User: How does this 89-residue minibinder sit on its target, a DUF4242 domain-containing protein from Planctomycetota?

Target: MNIRYKDYDLDAAPAKSYGKDEWMTSVHINKLSADGYKTKAFYCKETFDTKEEAEEHTMTLGKQIVDGEHPDFKIDF

Starting design: MIIKLYIHQLPDGDSLVDARFYDNPNSEEPKEAFLFFVPYSKEDVLKIVKESKDAKDFVKKILKIAKKAGGKNIEKDESVSEAVEVTIN

Backbone model:
């Protein structure tokens, strides 16, 4: 799932854990800048029973990071 | 089939491989995505990419290696400033 949020593209691809029936979350936060395409990836330890739950969490996480509201995850572009 | 790989070097010497599978180069959403750990450095994973004939061949090799990791999960939240992005056709 890919959305535009403020000046950033949020690319969420919830991924199945290899060998398990669980979904992990990841979000790539991307921005096209003057000196190129910038990206940073964020992976969480939390797992989910469904793809849809993982997608919802991932998008919430991405927006939280862009807004500067996440305590640990930061971007500098 | 197109595979985009994001390879993250972990502090313990292993790599986290984020593999996203697309039907065509214009697709915005992957058909499938997998996260798995491999007991190899980022450089060694890239070598496997270079030695692979195509996406199917790469998948065979990397899944064989990931099987040995035995369903390892991320133990704590991780962020990577830059991932190595590799596209395999």
């Amino acid at each position: 799932m890919n959305i535009r949020y403020k000046d950033y593209d949020l690319d969420a691809a919830p991924a199945k854990s290899y060998g398990k029936d669980e979904w992990m979350t990841s979000v790539h936060i991307n921005k096209l800048s003057a000196d190129g395409y910038k990206t940073k990836a964020f992976y969480c330890k939390e797992t989910f029973d469904t793809k849809e739950e993982a997608e919802e969490h991932t998008m919430t996480l991405g927006k939280q990071i862009v807004d500067g509201e996440h305590p640990d995850f930061k971007i500098d572009f | 089939m197109i595979i985009k790989l994001y390879i993250h070097q972990l502090p313990d010497g292993d790599s986290l491989v984020d593999a996203r599978f697309y039907d065509n180069p214009n697709s915005e959403e992957p058909k499938e995505a997998f996260l798995f750990f491999v007991p190899y450095s980022k450089e060694d994973v890239l070598k496997i990419v270079k030695e692979s004939k195509d996406a199917k061949d790469f998948v065979k090799k990397i899944l064989k290696i990931a099987k040995k990791a035995g369903g390892k999960n991320i133990e704590k939240d991780e962020s990577v400033s830059e991932a190595v992005e590799v596209t395999i056709n």

Expert: All the structures and binding changes here are computed, not measured. The binder's strand 4 pairs with the target backbone at A41 and Y43, and strand 3 pairs at K16. Binder H8, L16, D18, L35 and I74 surround target Y43, while helix 2 rests against target Y18.

User: Binder E78 makes strand 4's backbone bond to target Y43, and loop residue A83 has no steady contact. Does E78N with A83P improve binding?

Expert: No, it's predicted to be roughly neutral, so the starting design stays. The proline meets target A41, but the asparagine loses the backbone bond, and these effects may cancel.

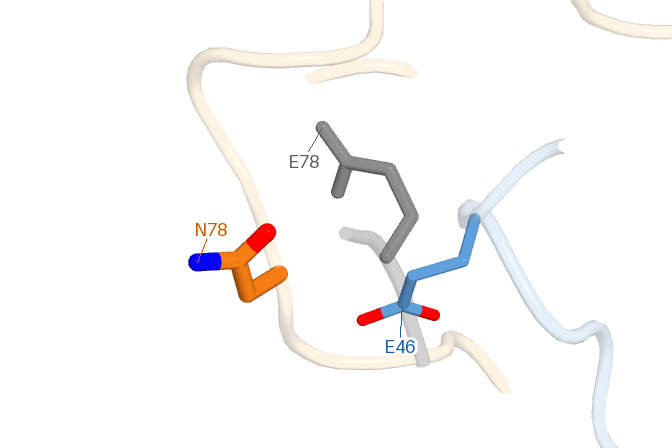
E78N near target E46, with the old binder laid onto the new pose; old side chains are gray, new ones orange and target residues blue. The close-ups each come from a single predicted structure, whose polar contacts are dashed; some don't hold up in repeat predictions, and the text doesn't count them.

User: On binder strands 1 and 2, Y6 and R20 touch target H28, and R20 forms a salt bridge with target D11. Is Y6R with R20L favourable or unfavourable?

Expert: Unfavourable in the prediction, with no reliable pose. Leucine cannot make arginine's polar bonds, and the new arginine may be poorly placed to take over.

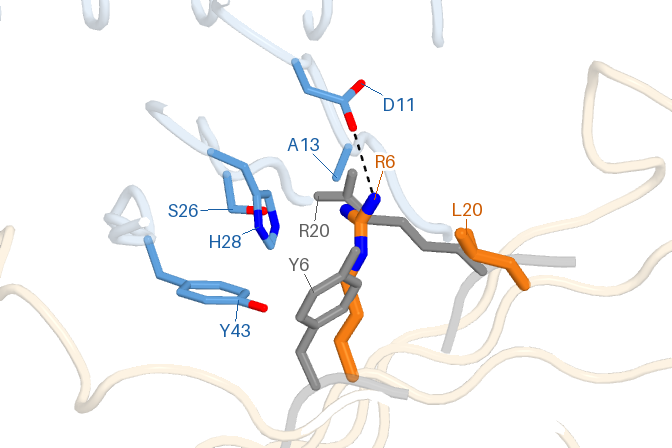
R20L and Y6R beside target D11, S26 and H28.

User: Binder loop residue I74 lies against target M24, Y43 and K45. Does I74L, together with A83P, strengthen binding?

Expert: Yes, predicted binding strengthens, making this mutant the best design so far. Leucine keeps the same partners, the proline meets target T39, and binder E82 reaches target K38. Leucine's different branching may fit better while proline steadies the end of strand 4, but neither replacement is tested alone.

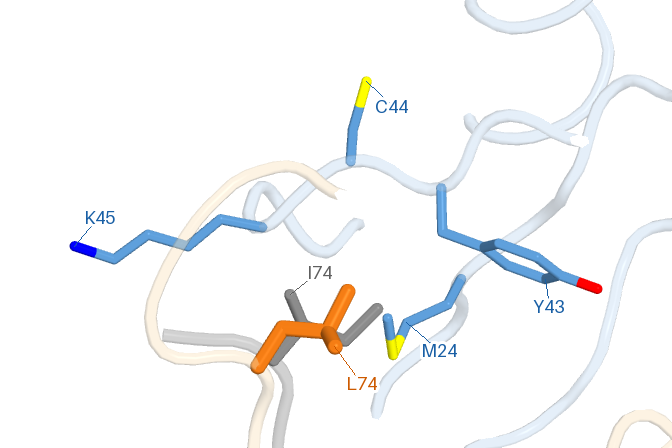
I74L among target M24, Y43 and K45.

User: In the binder's loops, N26 has no steady contact, while D77 touches target C44 and F73 and hydrogen-bonds to the K45 backbone. Would you expect N26G with D77V to destabilise the complex?

Expert: Yes, it's likely to be greatly destabilised, and no convincing pose emerges. Valine's side chain cannot hydrogen-bond, and glycine may make its loop too flexible.

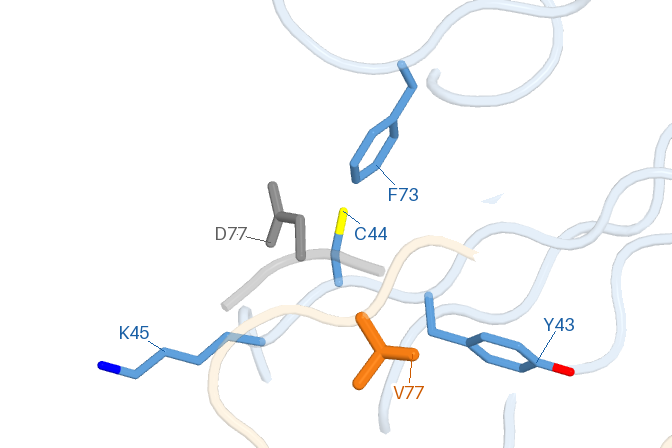
D77V beside target C44, K45 and F73.

User: Binder H8 and D18, on strands 1 and 2, both hydrogen-bond to target Y43. Give me a call on H8Y with D18W: keep, cut, or indifferent?

Expert: Cut; predicted binding worsens sharply, and the binder's placement is uncertain. Two larger aromatic side chains probably overcrowd the space around target Y43.

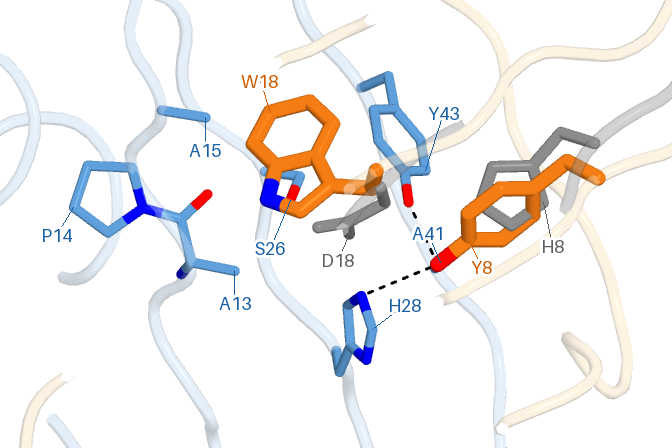
D18W and H8Y near target S26, H28 and Y43.

User: Binder loop residue G71 only grazes target K20. Would G71P, with H8L replacing that same histidine, tighten or loosen the grip?

Expert: Tighten it, by prediction, and both replacements carry forward. Proline now rests against target K20, while leucine gives up the hydrogen bond and just brushes target Y43. That bond appears dispensable, and proline may help by stiffening the loop and adding contact surface.

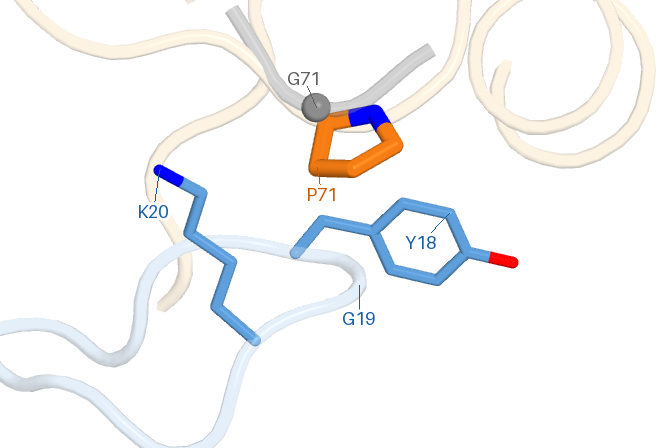
G71P beside target Y18, G19 and K20.

User: Binder loop residue E29 bonds to the backbone of target M1, as D77 does to target K45. Does E29M with D77E improve binding?

Expert: No, it makes predicted binding worse. Methionine loses target M1, and binder A33 unpairs from target K16. The glutamate keeps its bond but sits near target E46, so charge repulsion or its extra length may contribute.

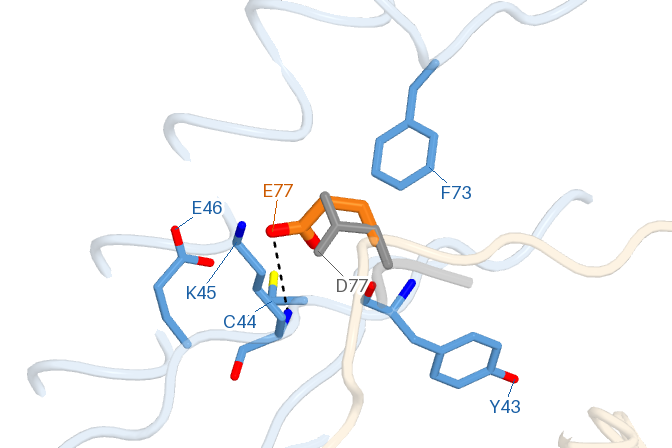
D77E near target K45, E46 and F73.

User: Binder K76, in a loop, skims target K45, and S81, on strand 4, skims target T39 and K40. Is K76Y with S81W favourable or unfavourable?

Expert: Strongly unfavourable, as modelled, with no dependable pose. The bulky rings might obstruct strand pairing, though the light original contacts don't explain so large a loss.

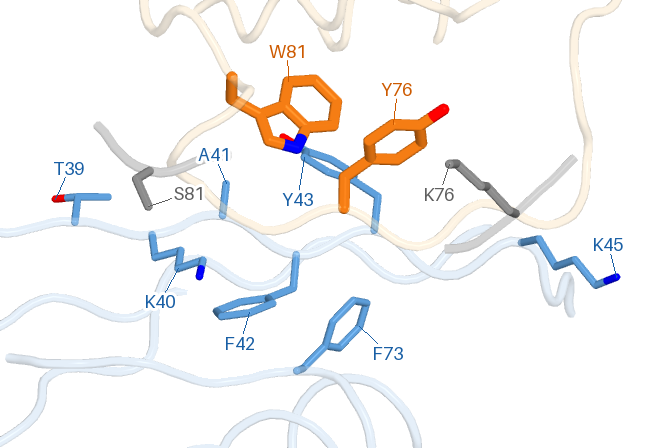
K76Y and S81W laid onto the earlier design's pose, near target T39, K40 and K45.

User: Binder loop lysines K72 and K76 lightly touch target K20 and K45, respectively. Does K72Y with K76D strengthen binding?

Expert: No, computed binding gets much weaker, and the mutant finds no clear placement. Removing two positive charges and adding a negative one beside binder E75, D77 and E78 may unsettle an already acidic stretch.

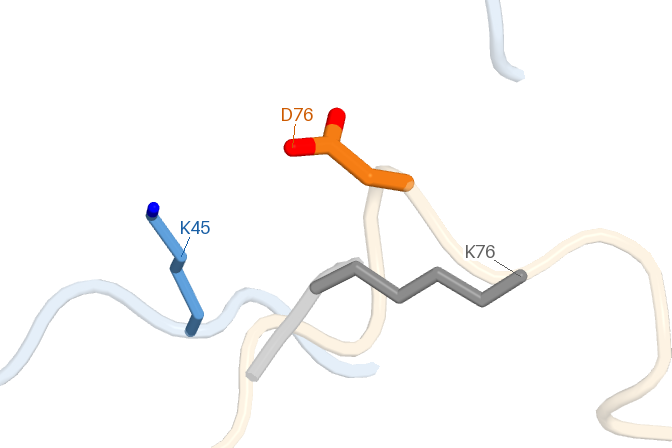
K76D laid onto the earlier design's pose, beside target K45.

User: Binder D18 now hydrogen-bonds to target S26, H28 and Y43, and D77 still holds the target K45 backbone. Would you expect D18Y with D77I to destabilise the complex?

Expert: Yes, severe destabilisation is expected, leaving no trustworthy pose. Both small polar side chains give way to bulkier, more hydrophobic ones, which probably cannot reproduce those bonds.

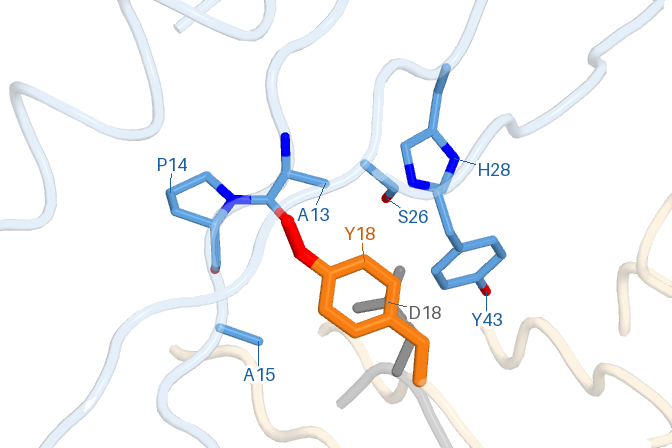
D18Y among target S26, H28 and Y43.

User: In the binder's loops, E75 brushes target K45 and E82 bonds to the backbone of target T39. Keep, cut, or indifferent on E75Q with E82A?

Expert: Indifferent; predicted binding is flat, so neither is adopted. Glutamine still brushes target K45, and alanine keeps the backbone pairing with target T39, suggesting that neither acidic side chain is essential.

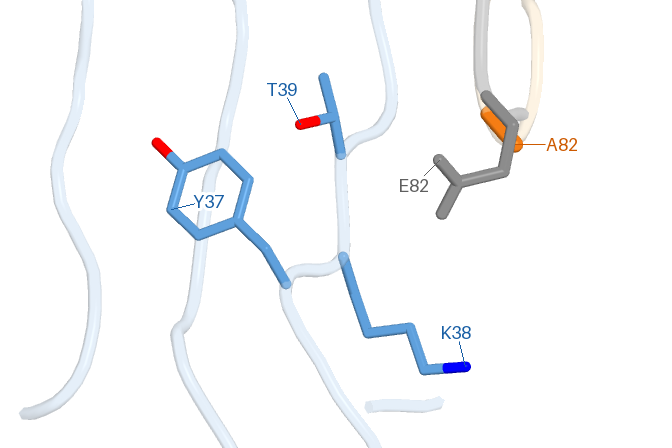
E82A beside target Y37, K38 and T39.

User: Binder A33, on strand 3, touches target A15 and pairs with K16, while binder S81 grazes target K40. Would A33W with S81E tighten or loosen the grip?

Expert: Loosen it, the prediction says. Glutamate gains a salt bridge to target K40, but tryptophan lies against target A13 and loses the backbone pairing. Disturbing that strand probably costs more than the salt bridge returns.

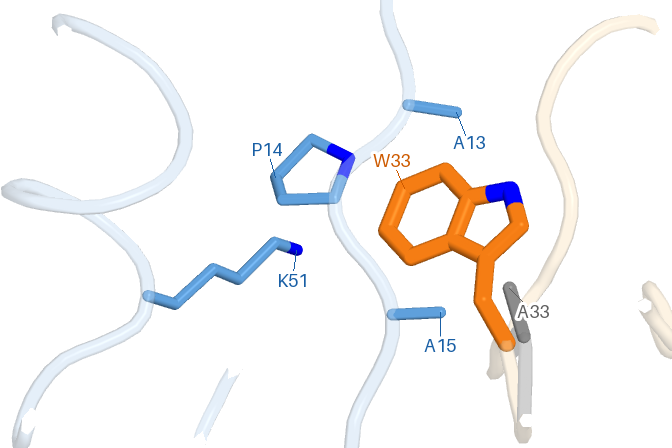
A33W near target A13, P14 and A15.

User: Binder L8 just reaches target Y43, and L63, in helix 2, leans on target Y18. Does L8Y with L63P improve binding?

Expert: No, predicted binding is far worse, with no settled pose. Proline lacks the backbone hydrogen a helix needs and probably distorts it, while tyrosine may crowd target Y43.

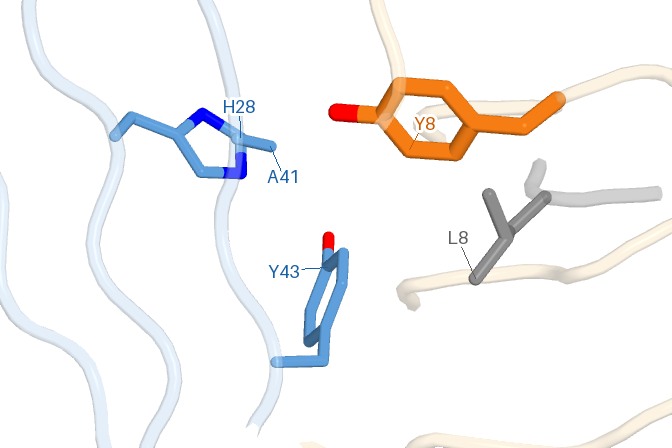
L8Y near target H28, A41 and Y43.

User: Binder K76 skims target K45, and E78 pairs with target Y43. Is K76N with E78D favourable or unfavourable?

Expert: Highly unfavourable in the prediction. Asparagine makes no steady contact, aspartate touches target F73, and the backbone bonds to target Y43 and A41 disappear. Aspartate is a poor strand former, which may explain why strand 4 comes unpaired.

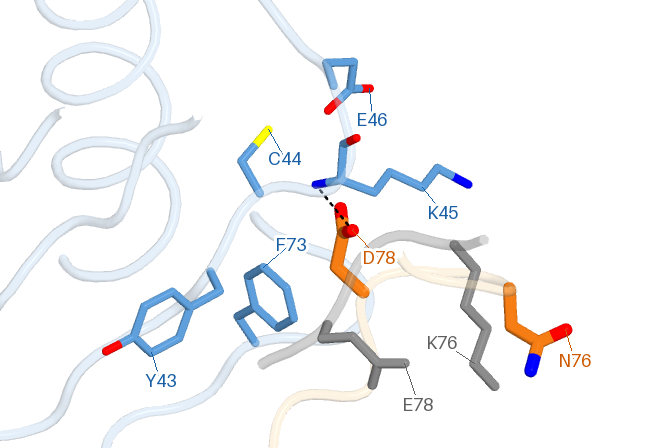
E78D and K76N near target Y43, K45 and F73, with the old binder laid onto the new pose.

User: Binder E29 and D77 hold the target backbone at M1 and K45. Does E29D with D77M strengthen binding?

Expert: No, modelled binding gets far weaker. Both hydrogen bonds go, methionine settles against target Y43, and binder R20 loses its salt bridge. Aspartate may be too short to bond to target M1, and methionine's packing seems a poor substitute for a polar anchor.

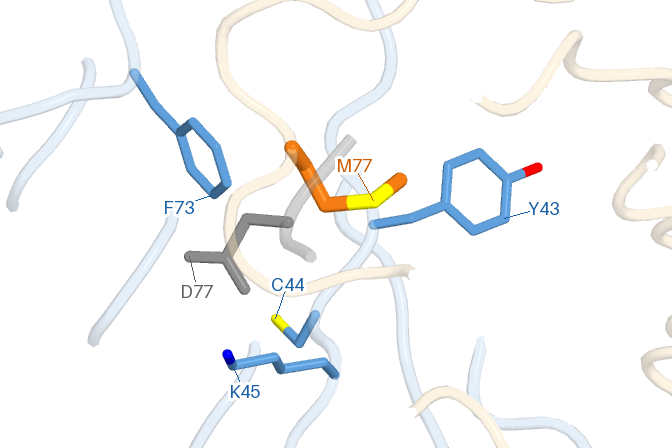
D77M beside target Y43, K45 and F73.

User: On binder strand 3, F34 touches target K16, while L35 touches target A15, M24 and Y43 and pairs with K16 and Y18. Would you expect F34I with L35A to destabilise the complex?

Expert: No, it's predicted to be stabilised, and this becomes the best design so far. Isoleucine makes only light contact, and alanine keeps just the backbone bonds. Binder L8 now packs against target Y43 and L16 against target M24, although binder D18 lets go of Y43 and R20 loses its salt bridge. Smaller side chains may let neighbouring hydrophobic groups close in, and isoleucine suits a strand.

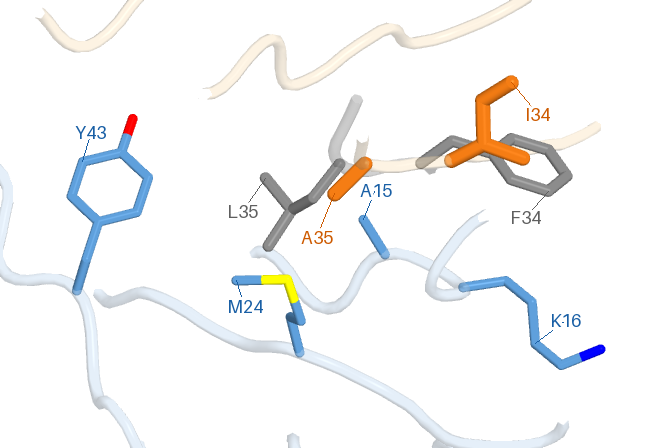
L35A and F34I near target A15, K16, M24 and Y43.

User: Binder loop residue G70 has no steady contact, and E78 still pairs with target Y43. Would G70S with E78N tighten or loosen the grip?

Expert: Loosen it, as computed. The pose shifts: serine grazes target K20, asparagine loses the pairing, and binder P71 and N73 lose their hold on K20. Since E78N also appears in a neutral mutant, the loop may need glycine's flexibility, but the surrounding sequences differ.

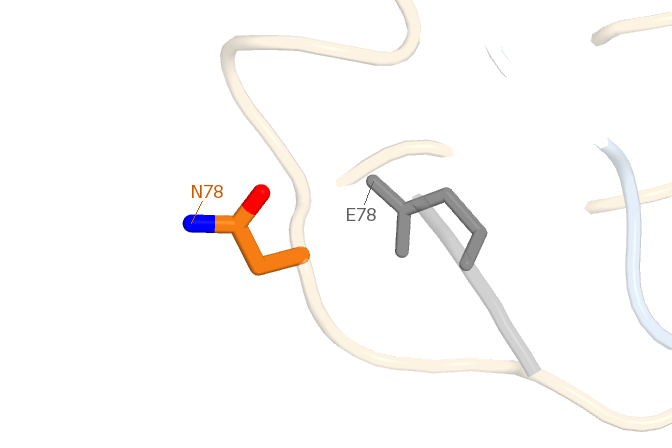
E78N, with the old binder laid onto the new pose and no target residue close enough to draw.

User: Binder V80 pairs with target A41, just along strand 4 from E78 and its bond to target Y43. Does E78N with V80G improve binding?

Expert: No, it makes predicted binding much worse. Asparagine keeps its backbone bond this time, but glycine comes unpaired, and binder E82 and P83 release target T39. Flexible glycine probably frays the strand.

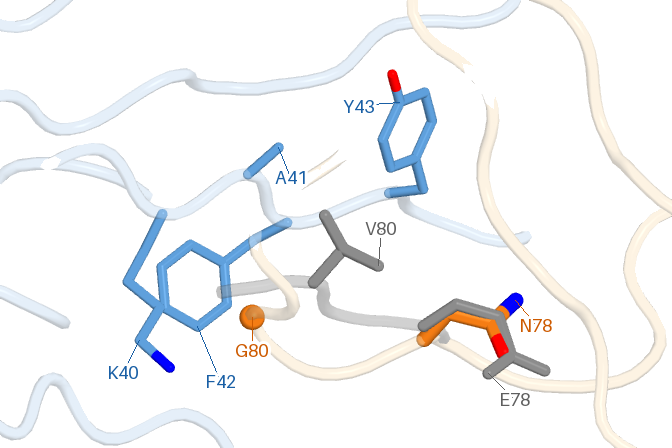
E78N and V80G beside target A41, F42 and Y43.

User: Which design is best overall?

Expert: The one carrying H8L, F34I, L35A, G71P, I74L and A83P. It is predicted to bind far better than the starting design, with a confidently modelled interface.

Final design: MIIKLYILQLPDGDSLVDARFYDNPNSEEPKEAIAFFVPYSKEDVLKIVKESKDAKDFVKKILKIAKKAGPKNLEKDESVSEPVEVTIN

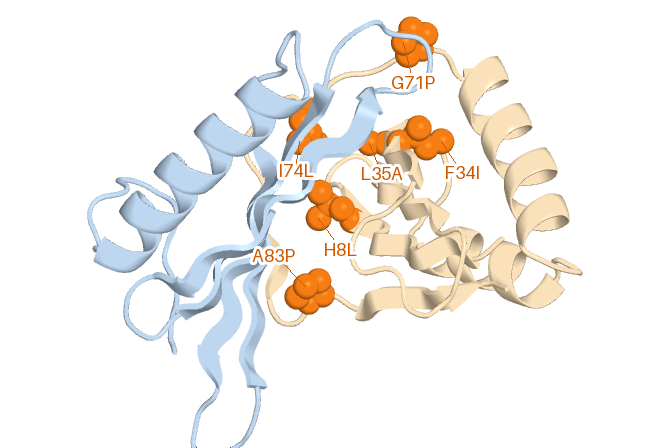
The final complex, with the target pale blue, the binder pale orange and side chains changed from the start as orange spheres.

User: What does this target want from a binder?

Expert: The predictions favour backbone pairing along two edges: binder A33 and A35 with target K16 and Y18, and binder E78, V80 and E82 with target Y43, A41 and T39. That suggests small side chains at binder positions 33 and 35, and strand-compatible ones at 78 and 80.

They also favour moderate hydrophobic packing, with binder leucines 8, 16 and 74 over target M24 and Y43, and binder L63 against target Y18. Prolines suit binder loop positions 71 and 83, and aspartate at 77 supplies a short hydrogen-bond acceptor for the target K45 backbone.

Because the replacements come in pairs, individual blame is uncertain. Still, the predictions argue against replacing binder D77, putting bulky aromatics at 8, 18 or 33, introducing proline into helix 2, or weakening strand 4 with glycine or aspartate.